# Substitutions in a minibinder against acylphosphatase

The target is acylphosphatase: MEKSSILAYVHGMVQGVGFRFFTHRTASALGLSGYVKNLPDGRVEVVAEGPRDKLEELVQRLKEGPGGGEVEDVQVEWKSYKNRFDGFSIERSIF

The starting minibinder is: EERRERREERRRRVEEHLEAIEEGYIAALEAVKRARERGGELTEAEKRRVKEREARKLREAGVRVEQEVVDESEDPLAFMEEVMRRHEEEERRQ

Here is the predicted structure of the unmutated complex.
């Protein structure tokens, strides 16, 4: 199974709607490692590593988002797997 | 106009509740991380202390947290997952 990495930026009504919880739950269930965090400009940043097919599934779930939010766009950069993380975490918002 | 204002207020309240739940989840993850950094896992006393603290914060923010969820959850992460699950169910009923 080929492993990969993504850096995704999620645009829309995506902060304050449970997006980080949704992302953590989804990525953990898929066996992916990485993190999610809110950015000061209103975007959500997601970095994830693992099997490519699971990463593709994560991207589709990010486009759907949780029920309380509205995802306008998901920009994804595909990168080499580096095994940088132990599990999937949520980063605290920087004000 | 009045109906729109009530919907906006309810949505704002839901957003505040979700933010509080997310903060509690982050706190639970941080507690696990700190235990691992010292080479261990949360003790049963630490698990109880973290769950009770986060439950108190959630209740202060207006989030319903039944004591049975605190008592029955295995650890702080499981506690926060159940809180979120129950919150999602409440939102579907309204």
């Amino acid at each position: 199974m080929e492993k990969s990495s993504i850096l995704a930026y999620v645009h829309g009504m995506v902060q304050g709607v449970g997006f980080r919880f949704f992302t953590h739950r989804t990525a953990s269930a898929l066996g992916l490692s990485g993190y999610v965090k809110n950015l000061p400009d209103g975007r959500v940043e997601v970095v994830a590593e693992g099997p490519r097919d699971k990463l593709e599934e994560l991207v589709q779930r990010l486009k759907e988002g949780p029920g309380g939010g509205e995802v306008e766009d998901v920009q994804v950069e595909w990168k080499s797997y580096k095994n940088r993380f132990d599990g999937f975490s949520i980063e605290r918002s920087i004000f | 106009e009045e109906r729109r204002e009530r919907r906006e207020e309810r949505r704002r309240r839901v957003e505040e509740h979700l933010e509080a739940i997310e903060e509690g989840y982050i706190a639970a993850l941080e507690a696990v991380k700190r235990a691992r950094e010292r080479g261990g896992e949360l003790t049963e006393a630490e698990k109880r202390r973290v769950k009770e603290r986060e439950a108190r914060k959630l209740r202060e923010a207006g989030v319903r947290v039944e004591q049975e969820v605190v008592d029955e959850s295995e650890d702080p992460l499981a506690f926060m997952e159940e809180v979120m699950r129950r919150h999602e169910e409440e939102e579907r009923r309204q």

All structures and binding effects described here are computed predictions rather than measurements.

## E22D + A27N

After E22D + A27N, does the binder bind more or less avidly than the starting design, which is the initial reference?

Prediction: Less avidly, it seems. In the reference, E22 on binder helix 1 hydrogen-bonds to the backbone of target G18, F19 and R20 and forms a salt bridge with R20, while binder A27 grazes target R92. The mutant cannot be placed reliably on the target. Aspartate keeps the charge but may be too short, although the two substitutions are not separated here.

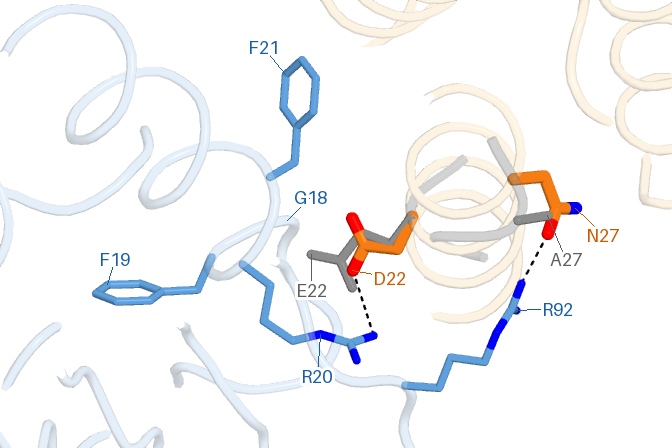
E22D + A27N, with old side chains in gray, new ones in orange, and target G18, F19, R20, F21 and R92 in blue. Only one of the repeated predictions is pictured each time, with dashes for its possible hydrogen bonds; the text goes by what most predictions agree on, which may be fewer bonds.

## I26V + E30M

How does I26V + E30M affect recognition of the target?

Prediction: Recognition suffers greatly. On binder helix 1, I26 rests against target I90 and R92, and E30 pairs with the charge of R92. Valine is smaller and methionine is uncharged, so either could weaken this patch, but the mutant has no dependable bound model to show it.

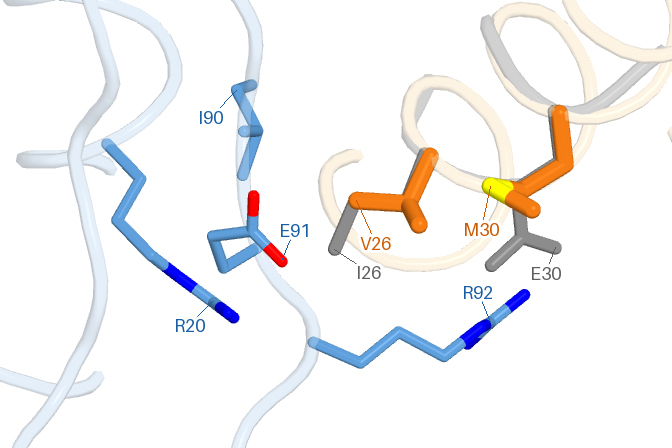
I26V + E30M laid onto the reference pose, beside target R20, I90, E91 and R92.

## L18E + E81R

Could L18E + E81R give the binder a tighter hold?

Prediction: No, a looser hold is expected. Binder L18 on helix 1 lies against target V17, while binder E81 on helix 4 skims target F21. The mutant's placement is uncertain. A charge beside nonpolar V17 is a plausible cost, though E81R may also contribute.

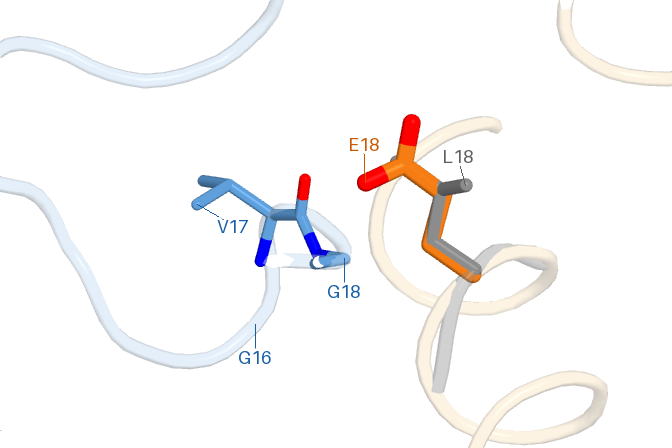
L18E overlaid on the reference pose, near target G16, V17 and G18.

## E19Q

Is the effect of E19Q on interface affinity enhancing, neutral or detrimental?

Prediction: Detrimental. E19 on binder helix 1 only brushes target G16, and the mutant settles into no clear binding position. Glutamine removes a charge at similar size, but so faint a contact does not explain the loss.

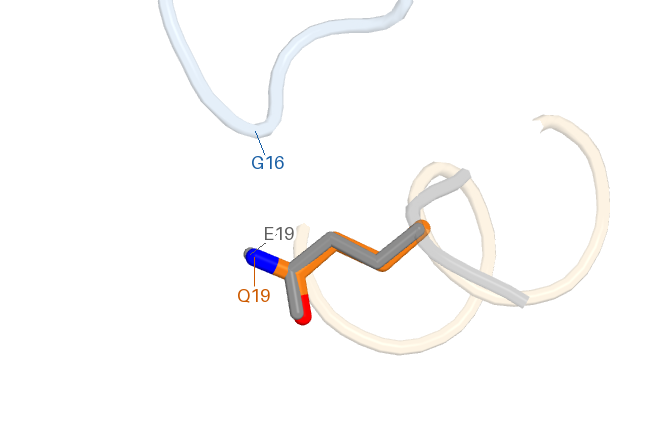
E19Q beside target G16.

## L18Q

Is binding diminished in the L18Q mutant?

Prediction: Yes, diminished. Polar glutamine replaces the leucine that meets target V17, and the modelled complex becomes unreliable. Together with the mutant carrying L18E, this suggests that the site prefers a nonpolar side chain.

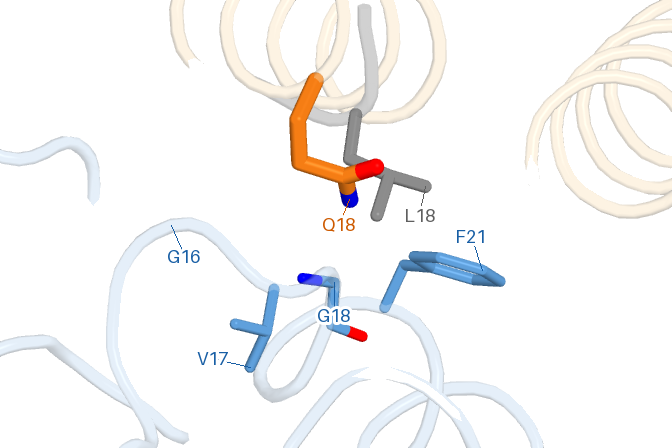
L18Q with target G16, V17, G18 and F21.

## E22N + E88Y

Does the binder bind worse than the reference after E22N + E88Y?

Prediction: Yes, far worse. Binder E88 has no stable target contact, so suspicion falls on E22N, without proof. Asparagine lacks both the charge that pairs with target R20 and glutamate's reach toward the nearby backbone. The mutant's own contacts remain unresolved.

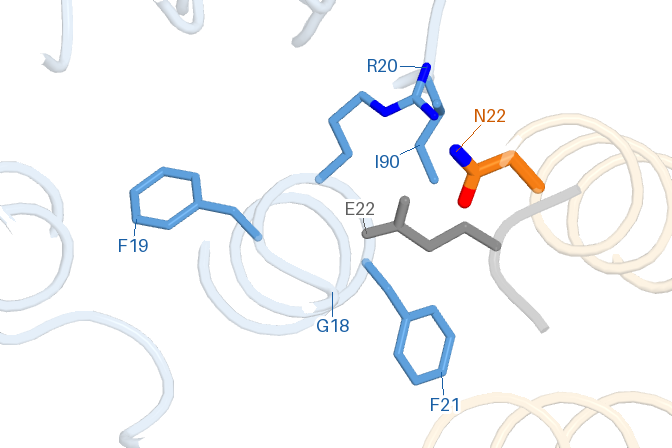
E22N with target G18, F19, R20, F21 and I90.

## E23W

After E23W, does the binder bind more or less avidly?

Prediction: Less avidly, it seems. E23 on binder helix 1 forms a salt bridge with target R92, which bulky, neutral tryptophan cannot do. Lost charge pairing is a likely cause, although no trustworthy complex emerges for the mutant.

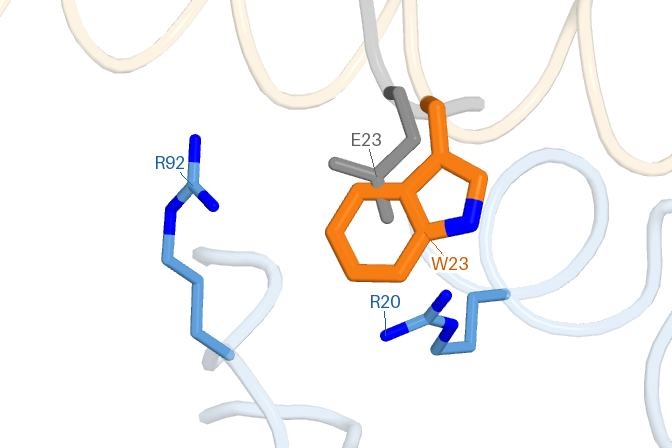
E23W near target R20 and R92.

## L18Q + E30Q

What does L18Q + E30Q do to recognition of the target?

Prediction: Recognition suffers. The binder gives up both the leucine against target V17 and a charge facing target R92, and its position becomes uncertain. L18Q is unfavorable alone, so the cost of E30Q is unknown. The starting design remains the reference.

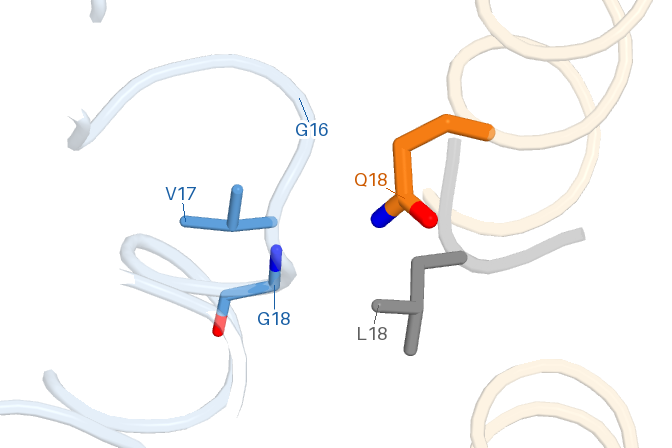
L18Q beside target G16, V17 and G18.

## E15R

Could E15R tighten the binder's hold on the target?

Prediction: Yes, a much tighter hold is expected. Position 15 on binder helix 1 only grazes target G16, before and after. The contact changes lie elsewhere: binder I21 now meets target F21, and binder E22 packs against target R20 and trades its backbone hydrogen bond with G18 for one with F21.

Reversing a charge on this glutamate-rich helix may help it seat, but no direct contact of the arginine explains the gain. E15R is carried forward in the new reference.

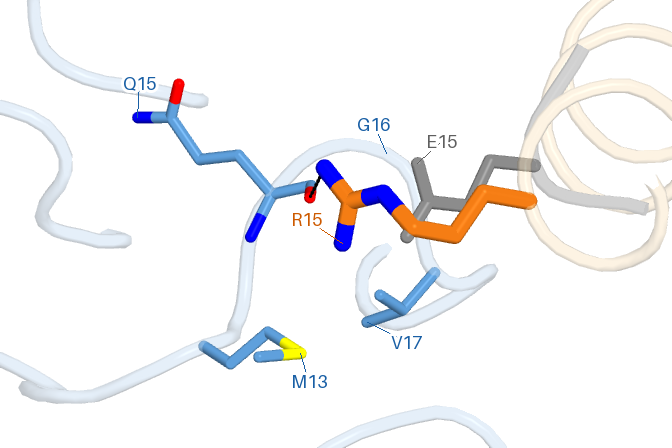
E15R with target M13, Q15, G16 and V17.

## E22I + M80V

Classify the effect of E22I + M80V on affinity: enhancing, neutral or detrimental?

Prediction: Strongly detrimental. Isoleucine's side chain cannot make the hydrogen bonds or salt bridge of binder E22, and it merely skims target R20 and I90. On helix 4, M80V removes a faint contact with target F21. Binder I21 also leaves F21, while binder E81 settles against it. Binder E19 shifts from target G16 to a salt bridge with R20, which apparently cannot compensate.

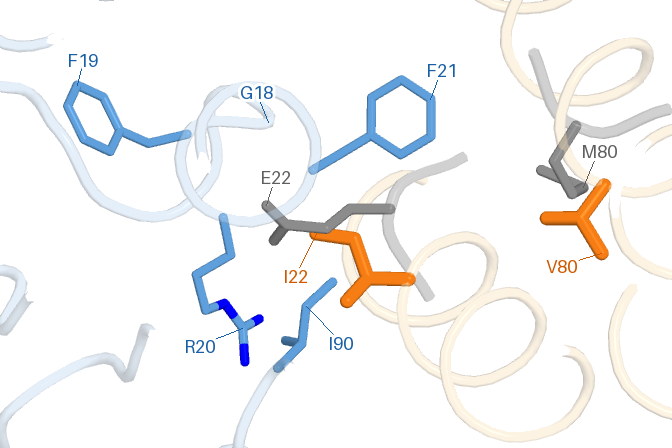
E22I + M80V with target G18, F19, R20, F21 and I90.

## E22Y + E23Q

Is binding diminished in the E22Y + E23Q mutant?

Prediction: Yes, greatly diminished. Binder E22 and E23 pair with target R20 and R92 respectively, and both replacements are neutral. Tyrosine may also be too bulky to fit against the target backbone, though the model offers no firm arrangement to check.

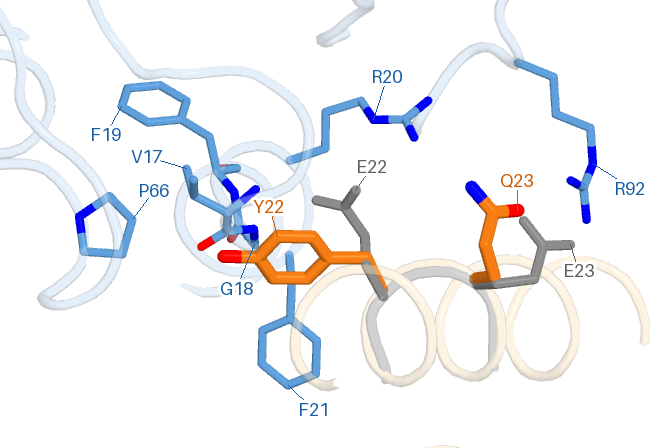
E22Y + E23Q laid onto the reference pose, with target residues including G18, F19, R20, F21 and R92.

## E5R + R86I

Is the E5R + R86I mutant a worse binder than the reference?

Prediction: Yes, much worse. Neither binder position, 5 on helix 1 or 86 on helix 4, keeps contact with the target before or after. Binder I21 loses its packing against target F21, but the contacts do not account for so large a drop.

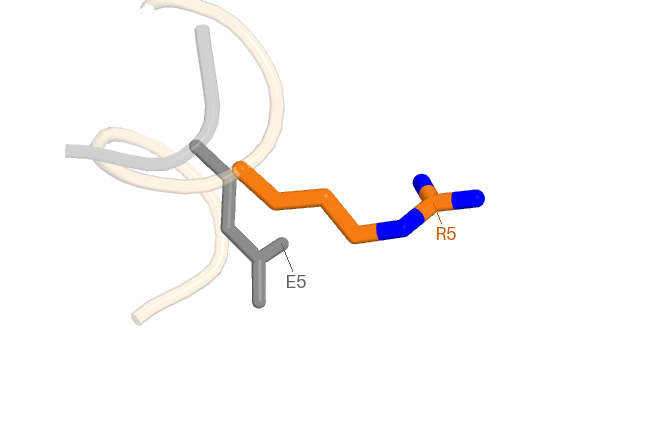
E5R, with no target residue close enough to be drawn.

## E22Q

With E22Q, does the binder bind more or less avidly?

Prediction: Far less avidly, it seems. In the reference, binder E22 accepts hydrogen bonds from the backbone of target F19, R20 and F21 and pairs with the R20 side chain. Glutamine has similar length but no charge, and the mutant finds no convincing position.

This single substitution points to the charge itself. Those target residues begin a helix, where exposed backbone NH groups and the helix dipole typically favor a carboxylate.

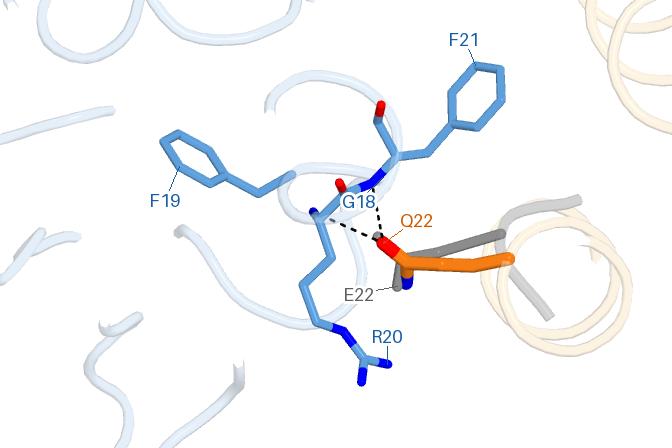
E22Q with target G18, F19, R20 and F21.

## E19Q + A27N

How does recognition of the target respond to E19Q + A27N?

Prediction: Recognition improves. Binder Q19 lies against target G16, as E19 does in the reference, while binder N27 turns alanine's marginal contact with target R92 into a hydrogen bond. That bond plausibly helps, but A27N is never tested alone.

Both substitutions appear earlier in unfavorable mutants, E19Q by itself without E15R and A27N alongside E22D, so context seems to matter. Both now join E15R in the reference.

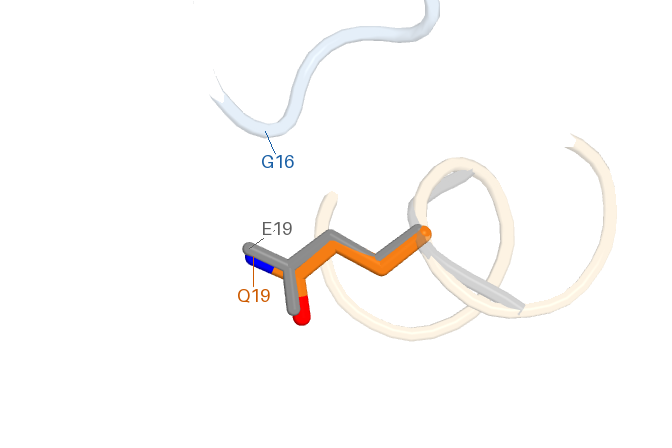
E19Q next to target G16.

## L29F + E81V

Could L29F + E81V give the binder a firmer hold?

Prediction: Yes, a firmer hold is expected. On binder helix 1, F29 keeps leucine's contacts with target H24 and I90 and also reaches S89. On helix 4, V81 packs against target F21 and R25, which glutamate only brushes, although binder I21 loses contact with F21. Broader nonpolar packing may explain the gain, with neither substitution isolated. Both are kept in the reference.

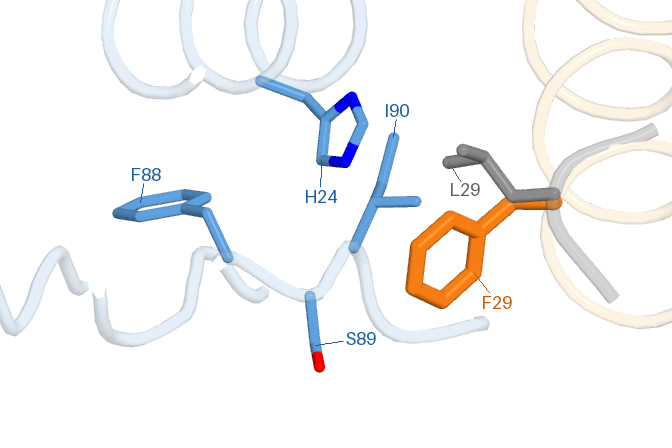
L29F with target H24, F88, S89 and I90.

## E22Q + E23D

Is E22Q + E23D enhancing, neutral or detrimental for affinity?

Prediction: Strongly detrimental. The binder again loses the charge facing the start of the target helix, and the acid that pairs with target R92 is shortened. No reliable complex results. E22Q alone is very costly in an earlier reference, so the effect of E23D cannot be judged. Neither is kept.

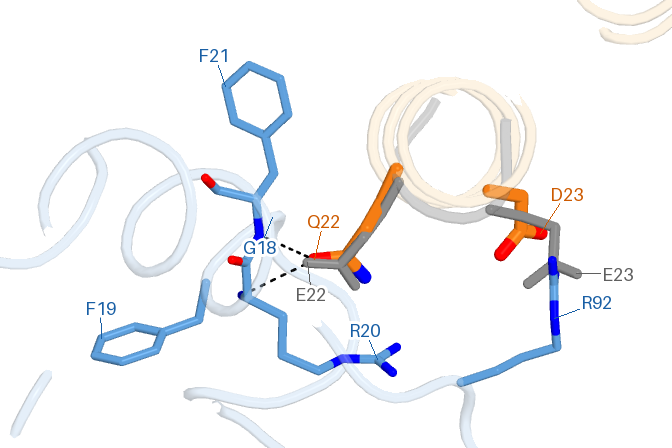
E22Q + E23D with target G18, F19, R20, F21 and R92.

## E15R + E19Q + A27N + L29F + E81V

The best design overall carries these substitutions and is predicted to bind far better than the start, with a confidently modelled interface.

Its sequence is: EERRERREERRRRVREHLQAIEEGYINAFEAVKRARERGGELTEAEKRRVKEREARKLREAGVRVEQEVVDESEDPLAFMVEVMRRHEEEERRQ

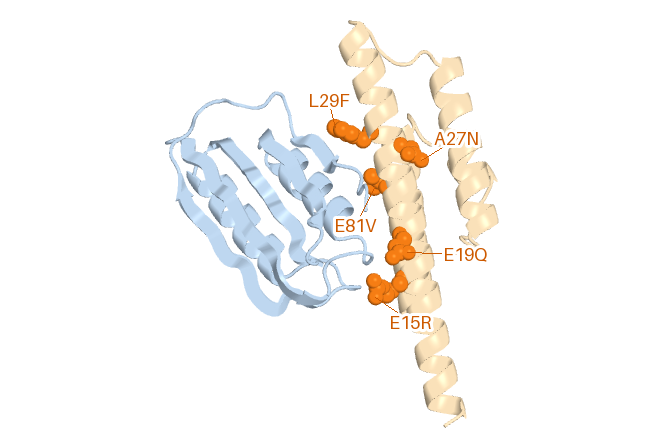
The whole final complex, with the target pale blue, the binder pale orange and side chains that differ from the start as orange spheres.

## What this target wants from a binder

Above all, the predictions favor glutamate at binder position 22, engaging the backbone of target F19 to F21 and the charge of R20. Every mutant that replaces it fares worse. Around target R92, they favor polar partners: binder E23 and E30 for salt bridges and N27 for a hydrogen bond.

Nonpolar and aromatic side chains carry most of the remaining modelled interface. Binder L18 covers target V17, and binder Y25, I26 and F29 gather around target I90, with Y25 also hydrogen-bonding to target H24. Binder V81 and M84 meet target F21. Y25 and M84 are never varied, so their roles rest on contacts alone. Near target G16, the predictions favor arginine at binder position 15, and glutamine at 19 only in the company of R15 and N27.

They argue against shortening or neutralizing binder E22, making position 18 polar, stripping acids from around target R92, or assuming that substitutions away from the interface are harmless.